# Shaping a minibinder's interface with an HPt domain

The target is a histidine-containing phosphotransfer (HPt) domain protein from Chitinophagaceae: MAGTNNYDLSLLEQLDDKSALLDVLDLFLKDTPEQVRQLALSTRAGEWESVSELAHKLKGSLSMLQAKSLVNQLASIEKTAKSAEDKTPIAGWVVEVEATFEVFRAELTKEVNMIRKEIG

The starting design is a 63-residue minibinder: MSEREERIRYYLDLLRRLEAEGEGDSAVERVLEILMRRRPDITEDAVRKLYRRLSEVVKEFSQ

The predicted pose of the binder on its target:
């Protein structure tokens, strides 16, 4: 069931090294919560260049996890922050990203724990 | 500098140049750095194939 809701590890499994996979997942789980937090802070501050940059960075990481819902939301945020005259939708989209991200984070953390126990 | 460290540095420089040319994403570079540090005997061909595959997925998910 993991991978059908908010992520899919099949791409990163092509590294063909479970320890490398865990290191990558640990890196993403360490960095992405702060990036989401900064995305929300920058949105409230109206710092649209920062919003665009953070959305882009999050998209890269989450694309490799095939987190389609989050990536689609972040793509809309990035595009609007970069080039639209009306920035109004971004705040609501960031709220949705925060909520979806917390579900994703919990599910991925559970998966990482299962993989770690499997390896020993 | 050992031969292993020289090989890793060569590939990291290659990935950085590709990323600067707009061909990749810094997240892909970070992933491959982790792999190369764990498997410094990985071949250049394998690194380039993985870089291309991961970068293609990142690009496809981008609008």
């Amino acid at each position: 069931m993991a991978g059908t809701n908010n992520y899919d590890l099949s791409l990163l499994e092509q590294l063909d090294d479970k320890s490398a996979l865990l290191d990558v997942l640990d890196l993403f789980l360490k960095d992405t919560p702060e990036q989401v937090r900064q995305l929300a802070l920058s949105t409230r501050a109206g710092e649209w260049e920062s919003v665009s940059e953070l959305a882009h960075k999050l998209k890269g990481s989450l694309s490799m996890l095939q987190a389609k819902s989050l990536v689609n939301q972040l793509a809309s945020i990035e595009k609007t922050a970069k080039s639209a005259e009306d920035k109004t939708p971004i705040a609501g989209w960031v709220v949705e990203v925060e909520a979806t991200f917390e579900v994703f984070r919990a599910e991925l953390t559970k998966e990482v724990n299962m993989i770690r126990k499997e390896i020993g | 500098m050992s031969e292993r460290e020289e090989r890793i540095r060569y590939y990291l420089d290659l990935l950085r140049r590709l990323e600067a040319e707009g061909e990749g994403d810094s997240a892909v570079e970070r992933v491959l750095e982790i792999l190369m540090r764990r498997r410094p005997d990985i071949t250049e061909d394998a690194v380039r194939k993985l870089y291309r595959r991961l970068s293609e997925v990142v690009k496809e998910f981008s609008q």

The site is mostly helical. Target Leu11, Leu15, Val24, Leu27, Phe28 and Met64 provide a hydrophobic surface, with Asp17, Ser19 and Asp23 along one edge and Ser63, Gln66 and Lys68 along another. The binder covers it with its second and third helices. Its Val31 and Ile34 lie on the hydrophobic surface, while its Arg30 and Arg38 form salt bridges with target Asp31 and Asp23.

All structures here are predictions, and every effect on binding is a computed judgment of the modelled interface, not a measurement. Each variant is built on and compared with the current lead, the best design so far. Substitutions are always in the binder.

## The end of helix 3

The first variant combines Val58→Ser and Phe61→Gln. Val58 rests against target Ser63, and Phe61 spreads over target Ser63, Gln66, Lys68 and Val71. The pair is predicted to be severely damaging, and no reliable bound arrangement emerges. Both substitutions replace nonpolar surface with polar groups, which probably undermines the packing at this end of the helix.

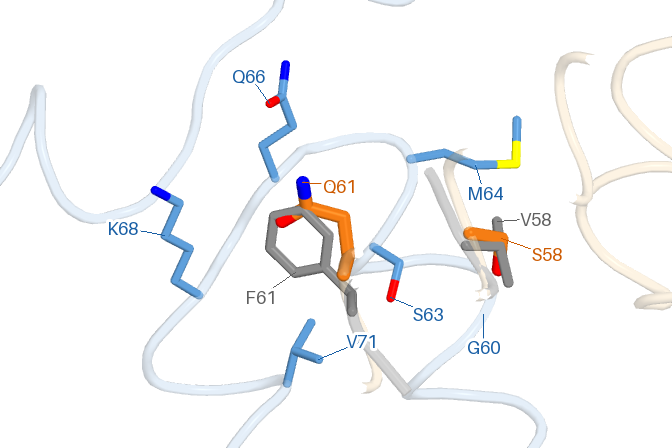
Val58→Ser and Phe61→Gln near target Ser63, Gln66, Lys68 and Val71, with old side chains gray, new ones orange and target residues blue. Only one of the repeated predictions is pictured each time, with dashes for its possible hydrogen bonds; some don't hold up in repeat predictions, and the text doesn't count them.

Next, Phe61→Gln is paired with Leu50→Asp, which replaces a leucine lying against target Gln14. Computed binding goes down sharply, again without a trustworthy pose. Suspicion falls on the shared glutamine, although a charged aspartate in place of a packing leucine could be costly in itself.

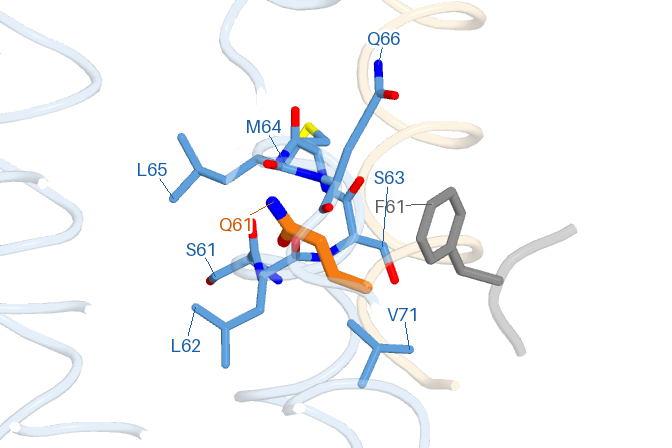
Phe61→Gln, overlaid on the earlier design's pose, near target Ser63, Gln66 and Val71.

## Helix 2 and the loop before it

Ala27→Leu enlarges a residue that sits against target Gly60, while Leu35→Val shortens one that touches target Leu15. This variant is expected to reduce affinity. Leu27 reaches target Phe28, Ser61 and Met64, and Val35 still meets target Leu15, but binder Val31 loses target Leu15 and binder Val58 loses target Ser63. A new hydrogen bond from binder Arg53 to target Gln14 does not make up the difference. The larger residue at 27 may wedge the binder out of its seat.

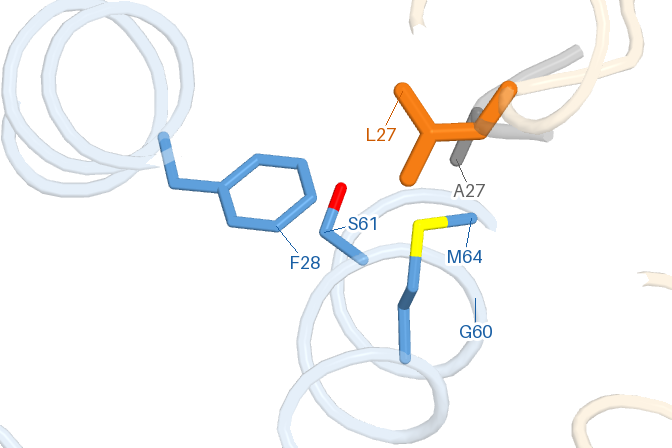
Ala27→Leu beside target Phe28, Gly60, Ser61 and Met64.

Asp25→Glu lengthens a loop residue that only grazes target His56 and Gly60, and Leu35→Ala trims the side chain on target Leu15. The combination is predicted to be tolerated, with no clear gain, so the lead stands. Ala35 gives up most of its contact, but Glu25 hydrogen-bonds to target His56, binder Ile34 reaches target Ala20, and binder Arg39 bonds to the backbone of target Leu15. Gains and losses may simply cancel.

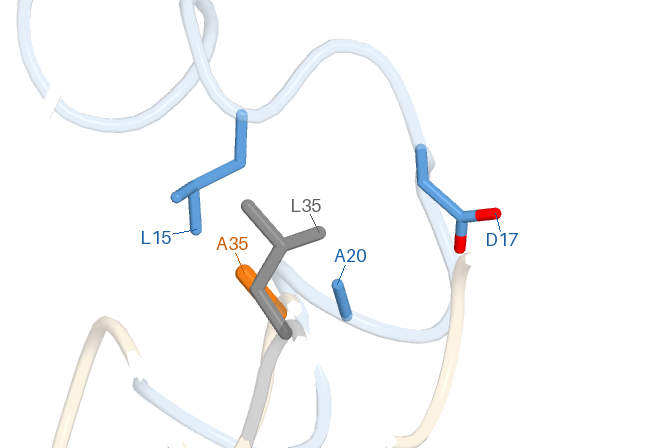
Leu35→Ala near target Leu15, Asp17 and Ala20.

## The patch around target Ser63

Phe61→Ile replaces the ring that spans target Ser63 to Val71, and Ser62→Glu extends a residue that just brushes target Lys59. Computed binding goes down. Ile61 keeps the ring's partners, and Glu62 lies against target Lys59 and hydrogen-bonds to target Ser63. Farther away, however, binder Val31 loses target Leu15 and binder Arg39 loses target Asp17. The local gains seem to come with a shift that loosens the other side of the interface.

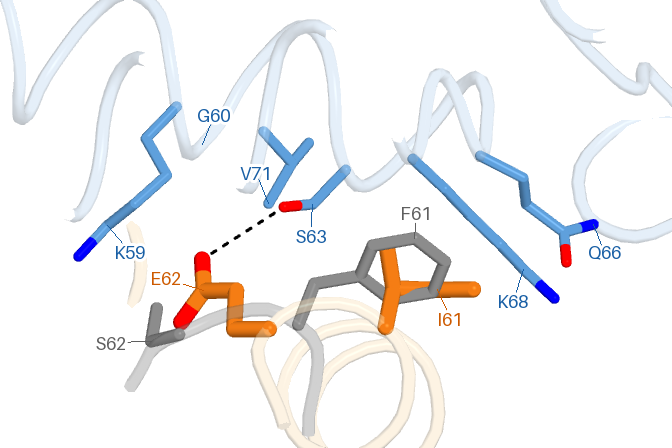
Phe61→Ile and Ser62→Glu with target Lys59, Ser63, Gln66, Lys68 and Val71.

Val58→Phe and Phe61→His alter the two residues that pack against target Ser63. They are expected to reduce affinity greatly, and the binder finds no dependable placement. A phenyl ring may be too large for the valine's space, or histidine too polar for position 61; the pair cannot distinguish these explanations.

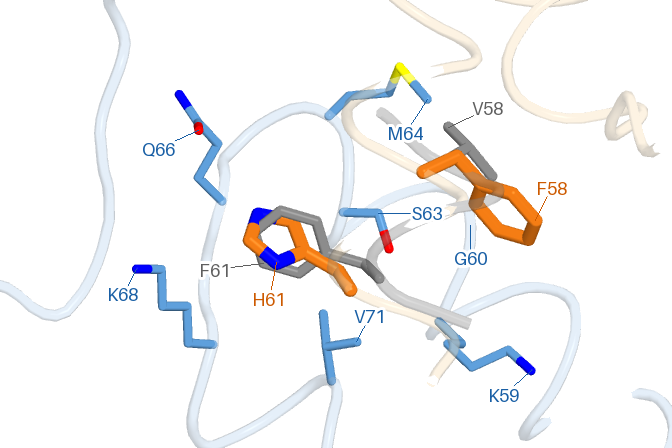
Val58→Phe and Phe61→His near target Ser63, Met64, Gln66 and Val71.

## The edge at target Asp23

Arg38→Lys changes the residue that lies over target Ser19 and Ala20 and pairs with target Asp23. It is predicted to be advantageous, and this variant becomes the current lead. Lys38 preserves those interactions, adds a hydrogen bond to target Ser19 and packs against target Asp23. Its compact ammonium group probably fits between the serine and aspartate better than arginine's broad guanidinium.

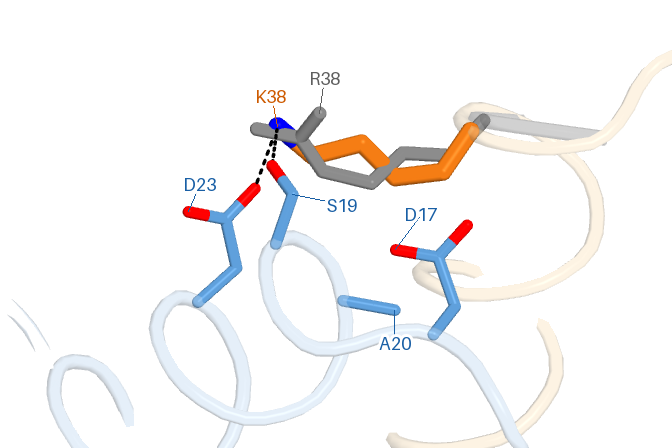
Arg38→Lys among target Asp17, Ser19, Ala20 and Asp23.

## Nonpolar contacts and the loop between the helices

Leu50→Met changes a residue that now barely reaches target Gln14, and Phe61→Leu removes the ring from the patch at target Ser63. Together they are predicted to be tolerated, but leave the lead unchanged. Met50 settles against target Gln14 and Leu15, while Leu61 keeps target Ser63, Gln66 and Lys68 and lets go of Val71. Position 61 apparently need not be aromatic, at least with methionine at 50.

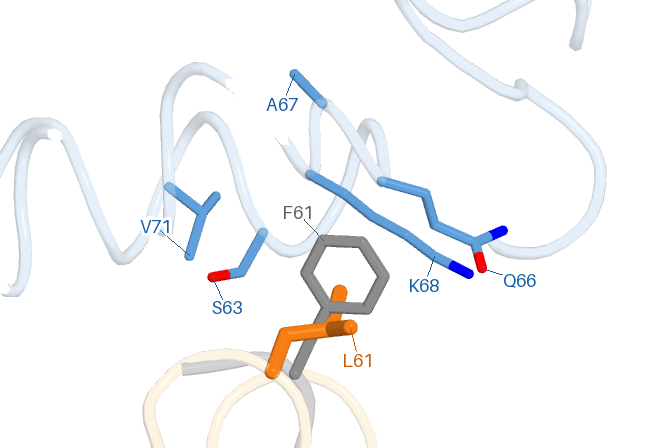
Phe61→Leu facing target Ser63, Gln66, Lys68 and Val71.

Val28→Phe, made alone, enlarges a residue resting on target Met64. Computed binding goes down steeply, and no convincing complex forms. Since both side chains are hydrophobic, size is the likely problem: the helix probably lies too close to the target to accommodate a ring.

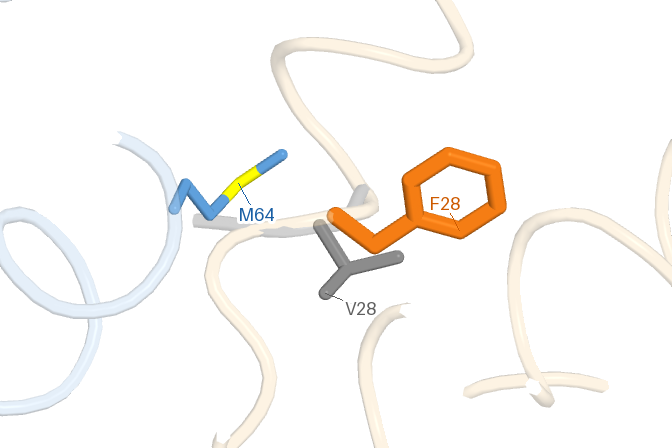
Val28→Phe next to target Met64.

Arg39→Asn and Ile42→Leu both fall in the loop between helices 2 and 3. Arg39 lies against target Asp17, whereas Ile42 has no lasting target contact. The variant is predicted to be strongly damaging. Asn39 hardly reaches target Asp17, Leu42 stays clear of the target, and binder Leu54 loses its contact with target Met64. Removing a long, positive side chain beside an aspartate is a plausible cause, though Leu42 could also reshape the loop.

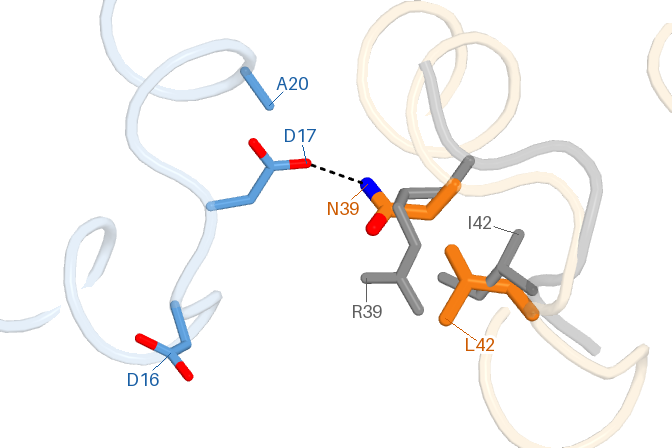
Arg39→Asn and Ile42→Leu near target Asp16, Asp17 and Ala20.

## Helix 3 along target Leu11 to Leu15

Val57→Ile adds one methylene group to a residue packed against target Leu11. This small change is expected to reduce affinity drastically, and it leaves the pose uncertain. The fit here may be too tight for an extra carbon, though no reliable structure shows a clash.

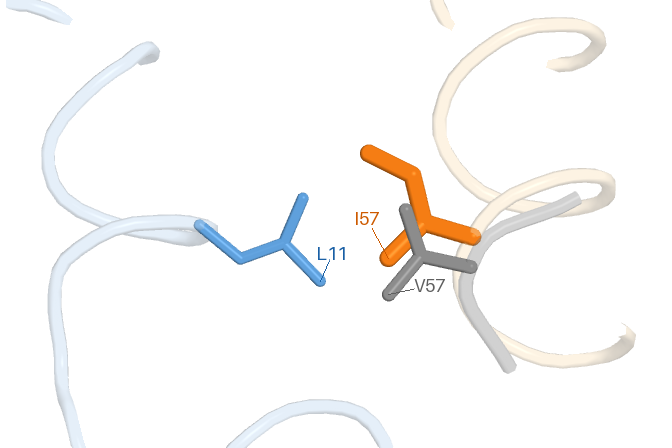
Val57→Ile beside target Leu11.

Ser26→Asp and Ala46→Arg replace two residues with no consistent target contact. The pair is expected to enhance affinity and is carried forward with Lys38. Asp26 remains off the interface, but Arg46 hydrogen-bonds to the backbone of target Gln14. Arginine's reach suits a backbone carbonyl near the end of a target helix, making this bond an attractive explanation, although Asp26 could contribute by stabilizing the start of binder helix 2.

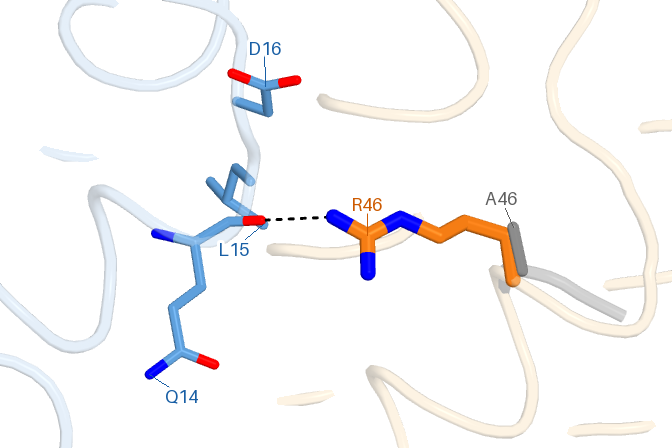
Ala46→Arg with target Gln14, Leu15 and Asp16.

Leu50→Met and Phe61→Leu now return on this new background, where Leu50 skims target Gln14 and Leu15 and Phe61 covers its usual patch. Computed binding goes up, and both substitutions join the lead. As before, Met50 packs against target Gln14 and Leu15, and Leu61 gives up only target Val71. This time binder Arg46 also gains a hydrogen bond to the backbone of target Leu15. Met50 and Arg46, one helical turn apart, may cooperate, which would explain why the same pair was previously neutral.

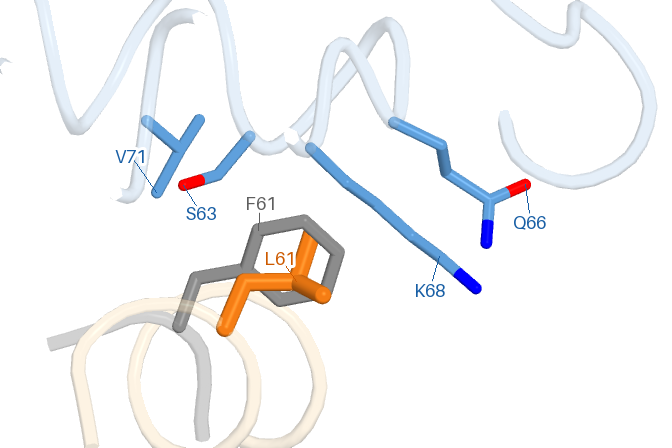
Phe61→Leu with target Ser63, Gln66, Lys68 and Val71.

## The loops flanking helix 2

Asp25→Asn removes the charge from a residue in glancing contact with target His56 and Gly60. The substitution is predicted to be damaging. Asn25 retains only a faint contact with target Gly60. So small a contact change explains little, but a carboxylate may be favored near target His56, in keeping with the earlier hydrogen bond from Glu25.

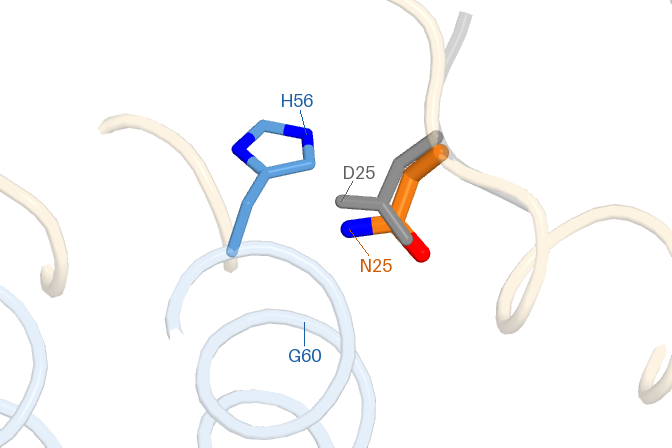
Asp25→Asn near target His56 and Gly60.

Arg39→Asn and Ile42→Leu are applied to the current lead, in which Arg39 still rests on target Asp17 and Ile42 has no steady target partner. Computed binding again goes down sharply, now with no credible pose. The pair is thus unfavorable on two backgrounds, although the separate roles of its members remain unresolved.

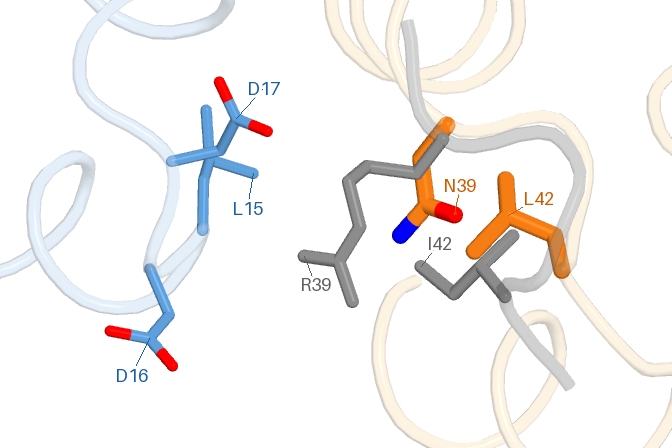
Arg39→Asn and Ile42→Leu, overlaid on the earlier design's pose, near target Leu15, Asp16 and Asp17.

## The surface formed by target Leu11, Leu15 and Met64

Leu35→Gly removes the side chain on target Leu15, and Leu54→Tyr enlarges the residue bridging target Leu11 and Met64. This variant is expected to reduce affinity. Tyr54 keeps both partners, reaches target Gln14 and hydrogen-bonds to the backbone of target Leu11, and other new contacts appear elsewhere. Yet Gly35 scarcely touches the target, and binder Arg46, Met50 and Arg53 each lose an interaction. Tyrosine may displace helix 3, while glycine may destabilize helix 2.

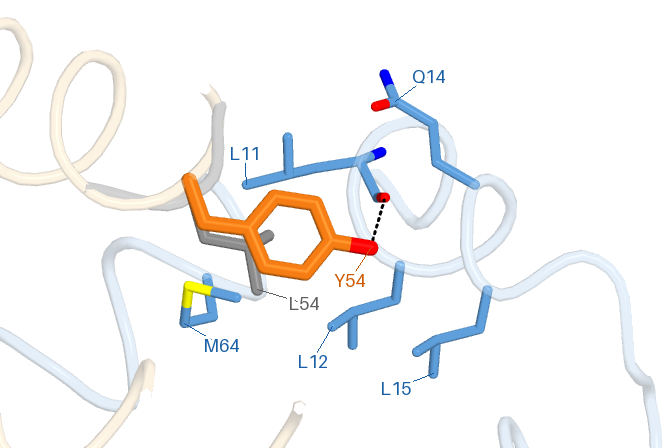
Leu54→Tyr among target Leu11, Leu12, Gln14, Leu15 and Met64.

Leu54→Tyr is then combined with Val57→Ile, enlarging two residues that share target Leu11. The result is predicted to be severely damaging. Both retain that contact. Tyr54 also packs on target Ser63 and Met64 and bonds to the backbone of target Gly60, while Ile57 reaches target Gln66. Despite further gains nearby, binder Val31 and Arg46 lose target Leu15, and binder Ile34 loses target Ala20. Added bulk probably tilts the binder, and Ile57 was already strongly unfavorable alone.

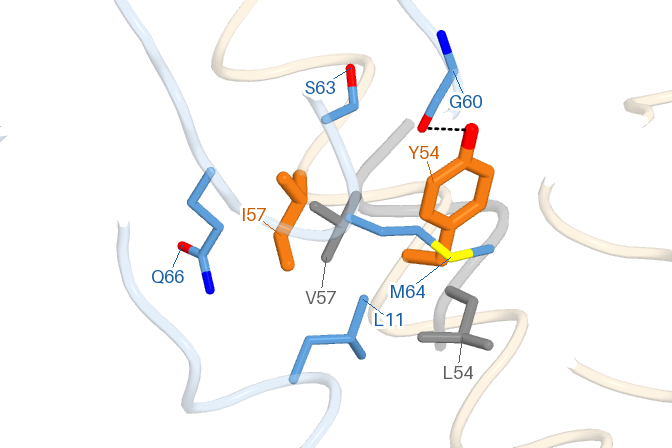
Leu54→Tyr and Val57→Ile with target Leu11, Gly60, Ser63, Met64 and Gln66.

## What the target wants from a binder

The best design carries Ser26→Asp, Arg38→Lys, Ala46→Arg, Leu50→Met and Phe61→Leu. Its interface is confidently modelled, and its predicted binding is far better than that of the starting design.

Its sequence is: MSEREERIRYYLDLLRRLEAEGEGDDAVERVLEILMRKRPDITEDRVRKMYRRLSEVVKELSQ

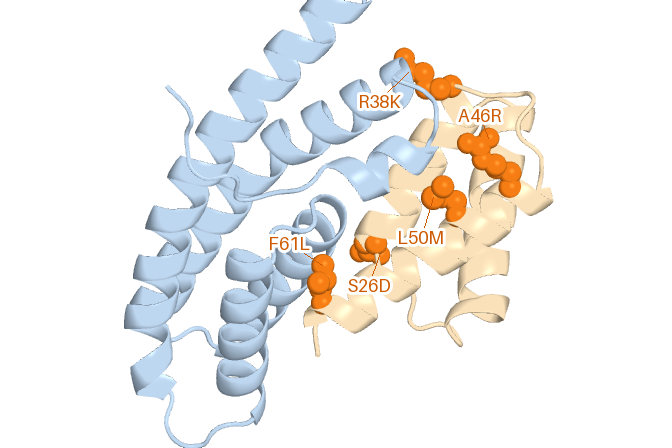
The final complex, with the target pale blue, the binder pale orange and side chains that differ from the start as orange spheres.

The predictions favor a closely fitted core of modestly sized nonpolar side chains. Binder Val31 and Ile34 cover the surface around target Val24, Val28 and Leu54 meet target Met64, and Leu54 and Val57 hold target Leu11. Extra bulk at binder 28 or 57 is strongly disfavored, and variants that enlarge 27, 54 or 58 also lose ground, though always with a second substitution. Binder 61 is best kept as leucine or phenylalanine, and the flexible Met50 suits target Gln14 and Leu15 when Arg46 is present.

At the rim, the predictions favor positive binder side chains: Arg30 at target Asp31, Lys38 between target Ser19 and Asp23, Arg39 beside target Asp17, and Arg46 at the backbone of target Leu15. Binder 25 is better left acidic. Polar replacements at binder 61 and the Asn39 and Leu42 pair are best avoided, as are new local contacts that come at the expense of the hold on target Leu15.